Student: The target is a KTSC domain-containing protein from Methanoregula: MSIVWDRHFSNGIRELGYDIMTERLIVVVPGGERRYYAPVSYAQYAAISGAMFPERIYRETIEGKIPRIEVAGYE

The starting antibody Fv, numbered sequentially along each chain, is: VH: QITLKESGPTLVKPTQTLTLTCTVSGFSMDDLELNWIRQPPGKALEWLGVIWHDGLKRYNAAFMSRLTITKDNSKNQVVLTMNNMDPVDTATYYCARFDEENGVGSFAYWGQGTLVTVSS VL: DIQMTQSPSSLSASVGDRVTITCKASQDVGDYLAWYQQKPGKAPKLLIYDATTRLTGVPDRFSGSGYGTDFTFTISSLQPEDIATYFCQQLLQVPGTFGQGTKLEIK

Here is the predicted structure of the unmutated complex.
């Protein structure tokens, strides 16, 4: 398994995952919906993971900026 | 009304373990995001770490070897534990949080602070 | 860690003066910058967030400007109650680092 997980929970992000091998970001929102984005660099993931305000960085750099994808095989 | 209040000992001897408690009210522990920040006398504030509602924690690397932040949902408390105290750790310790619901991306809420003196 | 260098370390000014304090970040922090006021024996009080946004209830004589690495905090007309120490803080990356502060005295 190549996914690195951060569980930075706020009102906007319950869990944050990054698949290193496929350069895919996984965002689990309140209510449990999983959102997959690609391509997302490790630097972009790290900026969210290391942020004082992860949801804000997510909204500013990923949501509506990077295409959402549908992915099978993530559990 | 969001309220944060620090409590714990005011005097600790070198090598002892400090335990401080932040009692919170006015928000759900399911929305918890709480930070510990300290201020040595006459010096800059230092961010120590954060705990979120799911128990995820982040620590300032300078303190992570001796710092633990935990929570007790049933008591509305966040607990700071710092091992091996030294006189340089003398500071006022604050708990603080963001006002994320209103989009305030800075520490809008602070406890009154508690001075901890580390001395023989 | 991102270093915040604040200047001046202290200053004296008269009531009614325009006061300017600067912070410089060691790397680009965008607008993730806050300004606090701290009076002796009290916790910091947030005045400005996102570099330029006044918190509700903060008098309009307080303002912030800047983006990236260079930030300025201004008191347009100094009042007697503004005697305090003022700090900046970057809030982009953990750890959220504070400036060392500027002690403001009134003549």
């Amino acid at each position: 398994m190549s996914i690195v997980w951060d569980r930075h929970f706020s009102n906007g992000i319950r869990e944050l995952g990054y698949d290193i091998m496929t350069e895919r970001l996984i965002v689990v929102v309140p209510g449990g919906e999983r959102r997959y984005y690609a391509p997302v660099s490790y630097a972009q993931y790290a900026a969210i993971s290391g942020a004082m305000f992860p949801e804000r960085i997510y909204r500013e750099t990923i949501e509506g900026k990077i295409p959402r994808i549908e992915v099978a095989g993530y559990e | 009304q969001i309220t944060l209040k620090e409590s714990g000992p005011t005097l600790v001897k070198p090598t002892q373990t400090l335990t401080l408690t932040c009692t919170v009210s006015g928000f759900s522990m399911d929305d918890l995001e709480l930070n510990w920040i300290r201020q040595p006398p006459g010096k800059a504030l230092e961010w120590l770490g954060v705990i979120w509602h799911d128990g995820l924690k982040r620590y300032n690397a300078a303190f992570m070897s001796r710092l633990t932040i935990t929570k007790d949902n049933s008591k509305n408390q966040v607990v700071l534990t710092m091992n091996n105290m030294d006189p340089v750790d003398t500071a006022t310790y604050y708990c603080a949080r963001f006002d994320e619901e209103n989009g305030v991306g800075s520490f809008a809420y602070w406890g009154q602070g508690t001075l901890v003196t580390v001395s023989s | 860690d991102i270093q915040m260098t604040q200047s001046p370390s202290s200053l004296s000014a008269s009531v009614g003066d325009r006061v300017t304090i600067t912070c410089k970040a060691s790397q680009d922090v965008g607008d993730y910058l806050a300004w606090y006021q701290q009076k002796p024996g009290k916790a910091p009080k947030l005045l400005i967030y996102d570099a330029t946004t006044r918190l509700t209830g903060v008098p309009d004589r307080f303002s912030g400007s800047g983006y990236g690495t260079d930030f300025t905090f201004t008191i347009s007309s100094l009042q007697p109650e503004d005697i305090a120490t003022y700090f900046c803080q970057q809030l982009l990356q953990v750890p959220g680092t504070f400036g060392q502060g500027t002690k403001l005295e009134i003549k």

Tutor: Every structure here is modelled, so each effect on binding is a prediction rather than a measurement.

Student: What would you anticipate from the binder mutations light Y32->N and light Q93->L together?

Tutor: A decline in predicted binding. Light Y32 hydrogen-bonds to target R56 and E60 and rests against R56 and I57, while light Q93 only grazes the target. This variant has no reliable pose, so its contacts cannot tell us which mutation matters.

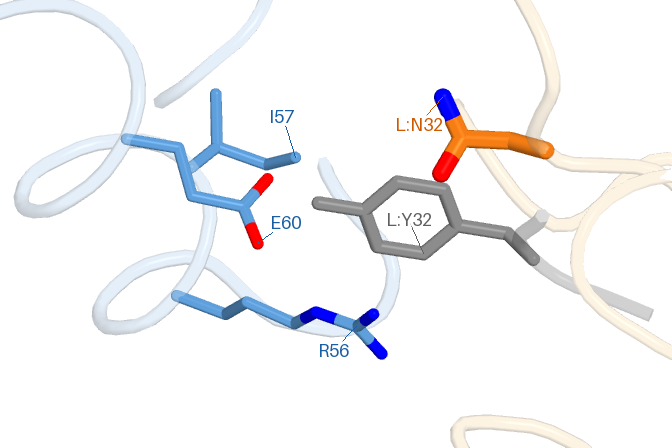
Light Y32->N beside target R56, I57 and E60, with the old side chain gray, the new one orange and target residues blue. These views use one predicted model apiece and draw its polar contacts as dashes; a bond that most other predictions lack is treated as absent in the text.

Student: Would binding suffer with light Y32->I?

Tutor: No, it is predicted to hold steady. Isoleucine still touches target R56 but loses I57 and the hydrogen bonds, which suggests those bonds are dispensable here. The starting design remains the incumbent, our best so far.

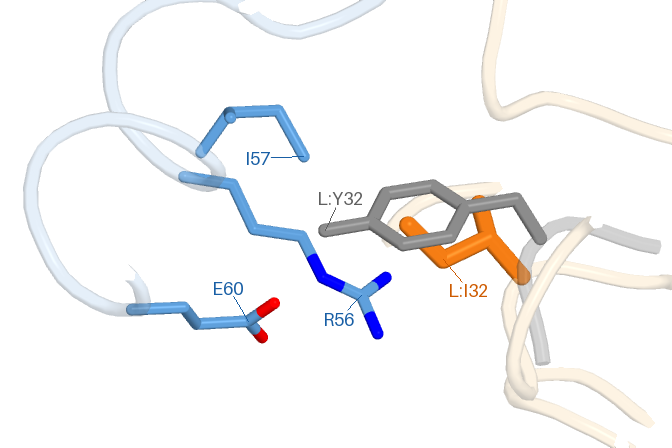
Light Y32->I beside target R56, I57 and E60.

Student: Is heavy F98->H with heavy E100->Y enhancing, neutral or detrimental?

Tutor: Neutral, as modelled. Histidine meets target F53 as phenylalanine does. Tyrosine removes a negative charge near target E55 and leans on R56, yet the pair brings no net gain.

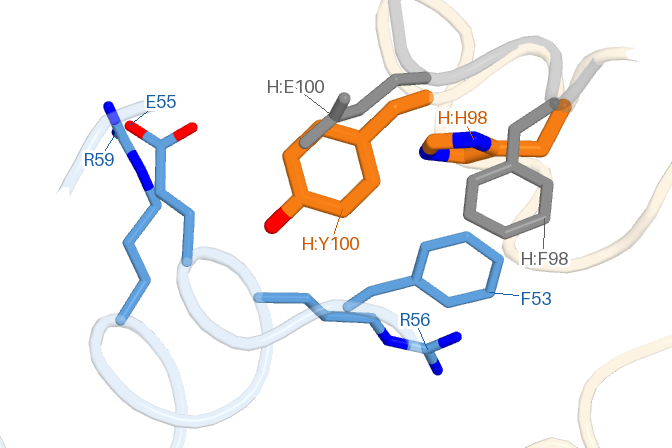
Heavy E100->Y and F98->H near target F53, E55, R56 and R59, with the old binder overlaid on the new pose.

Student: Is the effect of light Q93->R positive, negative or null?

Tutor: Null for predicted affinity. Where glutamine skims the surface, arginine hydrogen-bonds to the target's A46 backbone and lies against G50. Heavy W52 also reaches target F53. These added contacts leave the flat result unexplained.

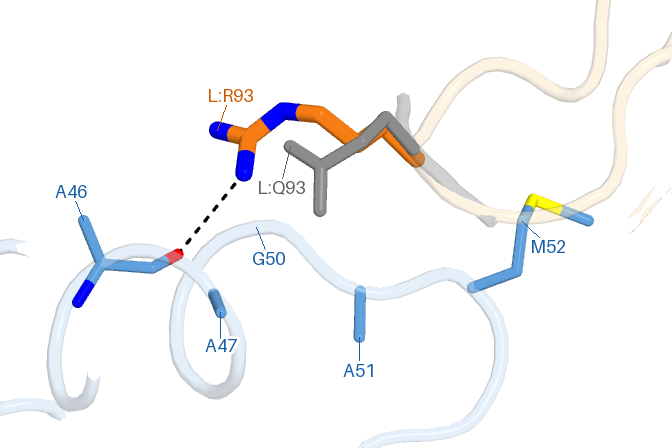
Light Q93->R near target A46, A47, G50, A51 and M52.

Student: What would you expect from light G96->M?

Tutor: Weaker predicted binding. Glycine just brushes target M52, and the methionine variant cannot be placed with confidence. There may be little room for a side chain here.

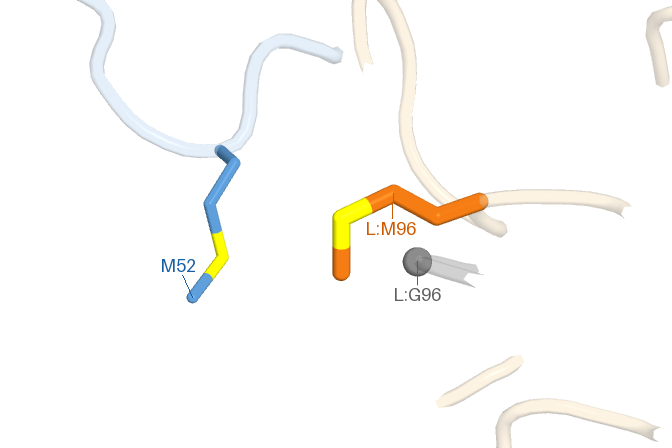
Light G96->M beside target M52.

Student: Would light Q93->L alone hurt binding?

Tutor: No, computed binding stays about level, although leucine turns a glancing touch into packing against target G50. This points to light Y32->N as the likely liability in the earlier pair.

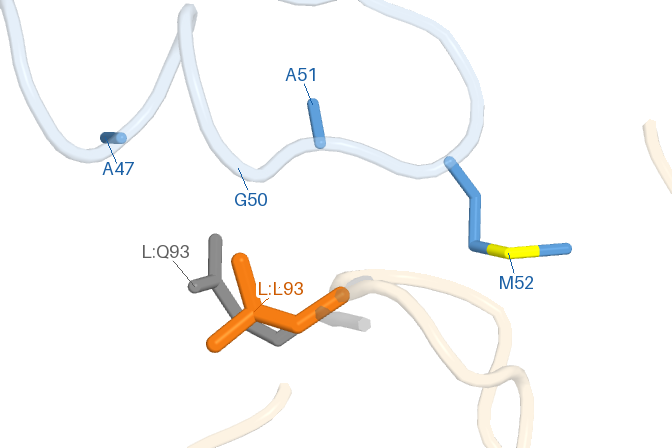
Light Q93->L near target A47, G50, A51 and M52.

Student: How would you classify light D50->Q with light G96->Y?

Tutor: Strongly detrimental in the prediction. Glutamine removes the charge behind light D50's salt bridge to target R56, and tyrosine puts a large ring where glycine approaches target M52. Either could hurt, and there is no dependable pose to inspect.

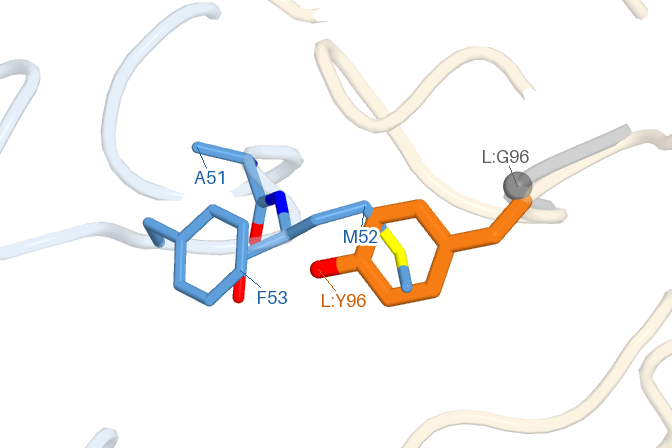
Light G96->Y near target A51, M52 and F53, with the variant overlaid on the earlier design's pose.

Student: Which way, if any, does heavy G105->T move affinity?

Tutor: The predicted effect is positive, and this variant becomes the incumbent. Glycine hardly reaches target F53, whereas threonine sits against it. A small branched side chain plausibly fills spare space beside the ring.

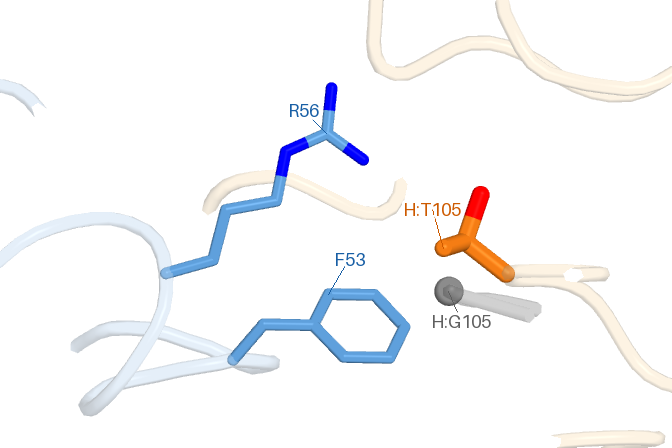
Heavy G105->T near target F53 and R56.

Student: On this incumbent, what do you anticipate from light G96->M?

Tutor: A predicted decline again. Methionine presses against target M52, which glycine only skirts. Heavy W52 and F98 also meet that residue, and light L92 reaches target I57, but light L91 loses target F53. The bulk may disturb the fit in a way that extra contacts cannot repay.

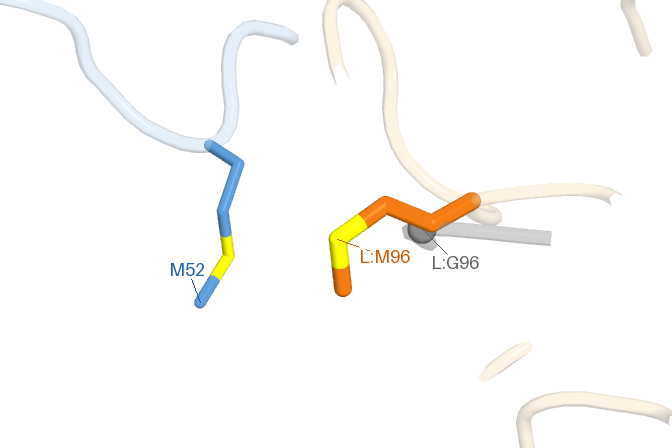
Light G96->M next to target M52.

Student: Would binding suffer with heavy L56->A?

Tutor: No, it is expected to improve, and the mutation joins heavy T105 in the incumbent. Leucine lies against target H8 and S10, while alanine keeps only S10. A smaller residue may let this target loop settle more comfortably, though the contacts alone do not explain the gain.

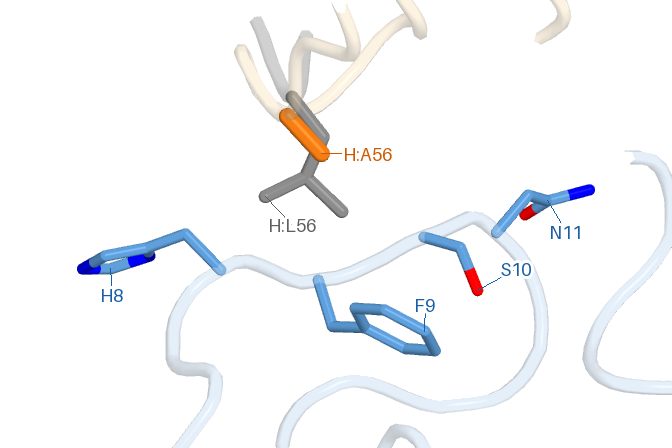
Heavy L56->A near target H8, F9, S10 and N11.

Student: Is heavy S106->G with light V94->Y enhancing, neutral or detrimental?

Tutor: Enhancing, by prediction, so both pass into the incumbent. Tyrosine keeps valine's backbone hydrogen bond to target G50 and its packing with M52, and also covers A51. Glycine grazes target F53, where serine has no lasting contact. Light L91 gains target M52 as heavy W47 loses it, and heavy W52 and H53 let go of target N11. Broader coverage by the ring may help, but neither mutation can take sole credit.

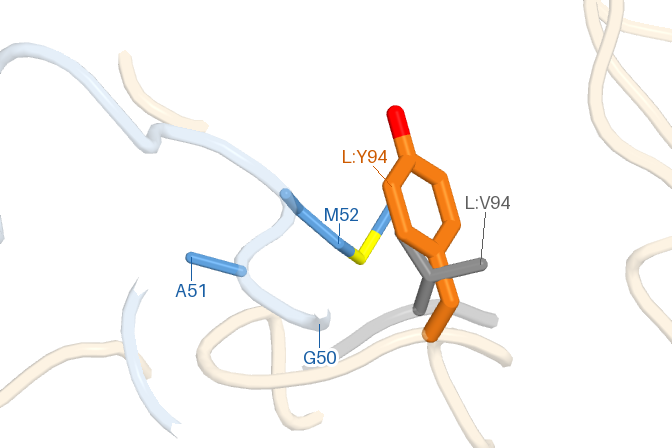
Light V94->Y beside target G50, A51 and M52.

Student: Is light Y32->R with light D50->E positive, negative or null?

Tutor: Strongly negative for modelled affinity. Glutamate preserves the salt bridge to target R56, and arginine forms one with target E60. However, tyrosine's hydrogen bonds disappear, along with its packing against target F53, R56 and I57. Charge pairing seems a poor substitute for that packing, although the longer glutamate may also contribute.

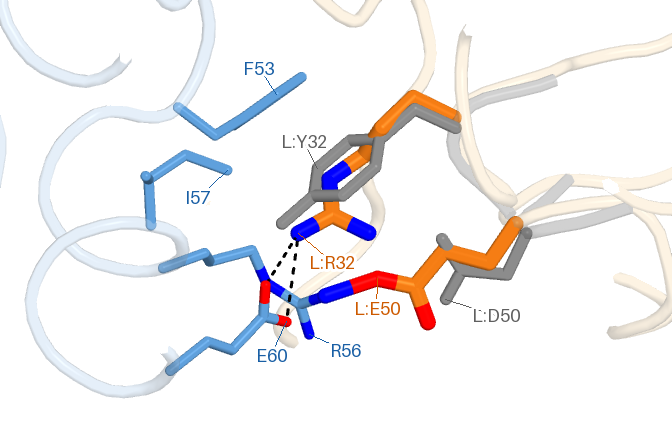
Light Y32->R and D50->E near target F53, R56, I57 and E60.

Student: What outcome would you expect for light Q93->S?

Tutor: Essentially no predicted change. Serine, like glutamine, only skims target G50, A51 and M52, so shortening this side chain appears to cost little.

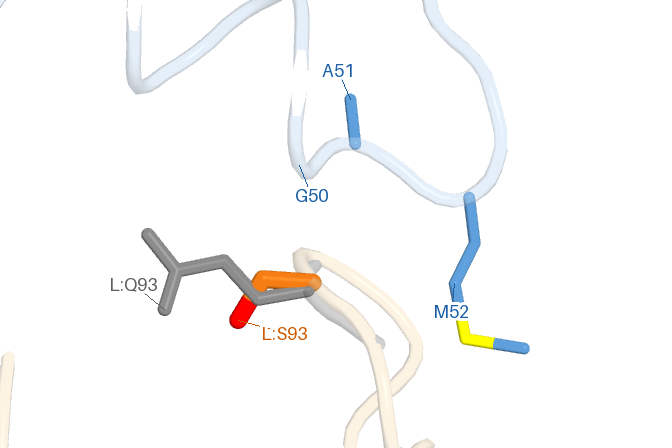
Light Q93->S near target G50, A51 and M52.

Student: Would heavy F98->W with heavy T105->Y weaken binding?

Tutor: No, it is computed to hold steady. Both positions stay against target F53, and tyrosine extends to R56. Heavy E100 also meets target F53 but comes near the negatively charged E55, perhaps offsetting the added packing. The incumbent stays.

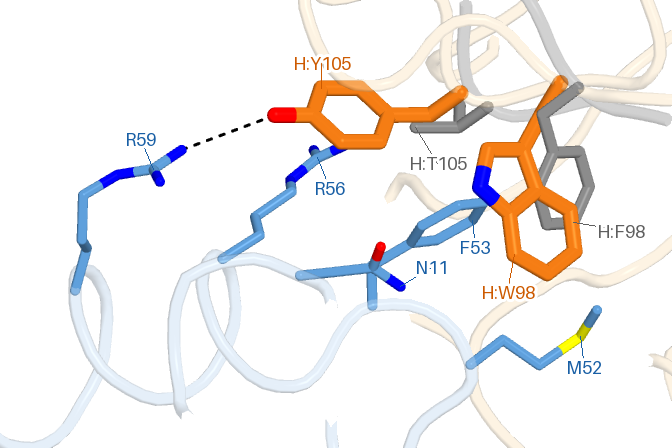
Heavy T105->Y and F98->W near target N11, M52, F53, R56 and R59.

Student: How would you classify heavy D54->E with light Y94->M?

Tutor: Neutral in the prediction. Glutamate trades aspartate's packing against target F9 for a faint touch on R14. Methionine preserves tyrosine's contacts with target G50, A51 and M52. Heavy W47, W52 and T105 pick up target M52, N11 and R56 respectively, without a net benefit.

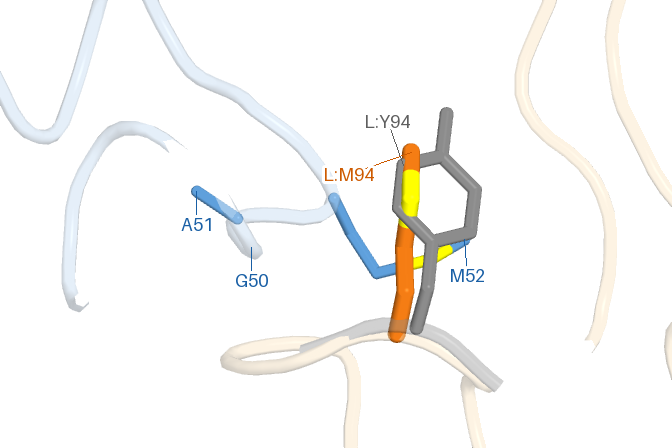
Light Y94->M beside target G50, A51 and M52.

Student: Is the effect of light Y32->N with light G96->F positive, negative or null?

Tutor: Negative, with a large predicted loss. No trustworthy pose emerges. The variant removes the ring lying against target F53, R56 and I57 and adds bulk near M52. Both echo earlier declines, but their shares cannot be separated.

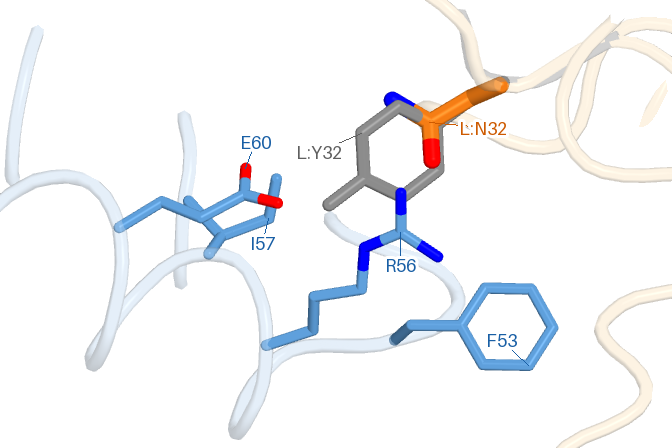
Light Y32->N near target F53, R56, I57 and E60, with the variant overlaid on the earlier design's pose.

Student: What do you anticipate from light Q93->V with light Y94->W?

Tutor: About the same predicted binding. Valine sits more closely against target G50 than glutamine does. Tryptophan keeps the backbone bond to target G50 and the packing with M52, while exchanging packing against A51 for a hydrogen bond to its backbone. Heavy F98 also reaches target M52, but the variant does not displace the incumbent.

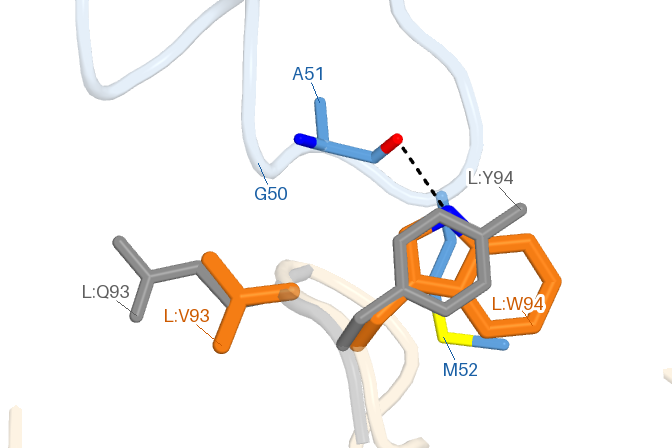
Light Y94->W and Q93->V near target G50, A51 and M52.

Student: Which design is best overall?

Tutor: The one carrying heavy L56->A, G105->T and S106->G with light V94->Y. Its predicted binding is far better than the start's, and its interface is modelled with moderate confidence.

Its sequence is: VH: QITLKESGPTLVKPTQTLTLTCTVSGFSMDDLELNWIRQPPGKALEWLGVIWHDGAKRYNAAFMSRLTITKDNSKNQVVLTMNNMDPVDTATYYCARFDEENGVTGFAYWGQGTLVTVSS VL: DIQMTQSPSSLSASVGDRVTITCKASQDVGDYLAWYQQKPGKAPKLLIYDATTRLTGVPDRFSGSGYGTDFTFTISSLQPEDIATYFCQQLLQYPGTFGQGTKLEIK

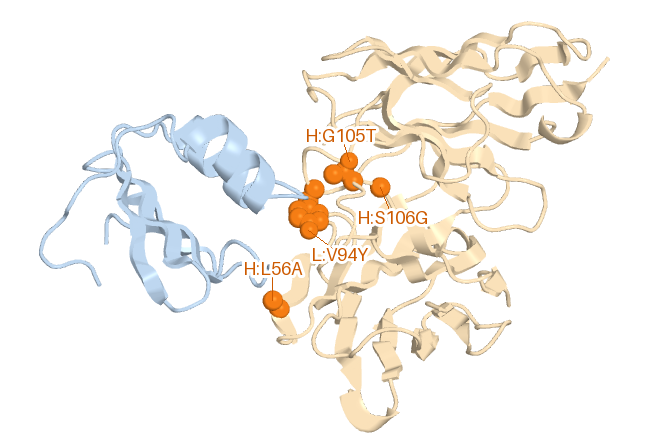
The final complex, with the target pale blue, the binder pale orange and side chains that differ from the start as orange spheres.

Student: What does this target want from a binder?

Tutor: The predictions favor close packing around target M52 and F53, with acidic partners for R56. Light L91 and a ring at heavy 98 supply packing, helped by threonine rather than glycine at heavy 105. Light D31 and D50 supply the salt bridges. Light 32 appears to need a substantial nonpolar surface, such as tyrosine or isoleucine.

Heavy R58, light Y94 and light L92 hydrogen-bond to the target backbone at S49, G50 and M52 respectively. Light 94 accommodates large hydrophobic side chains, at least alongside glycine at heavy 106, while light 93 tolerates varied chemistry. By the target's H8 to N11 loop, heavy D54 provides contact and heavy 56 does better with alanine than leucine.

The predictions argue against bulk at light 96, even when it adds contacts. They also suggest avoiding asparagine or arginine at light 32 and leaving light D50 alone, though that evidence comes from paired mutations.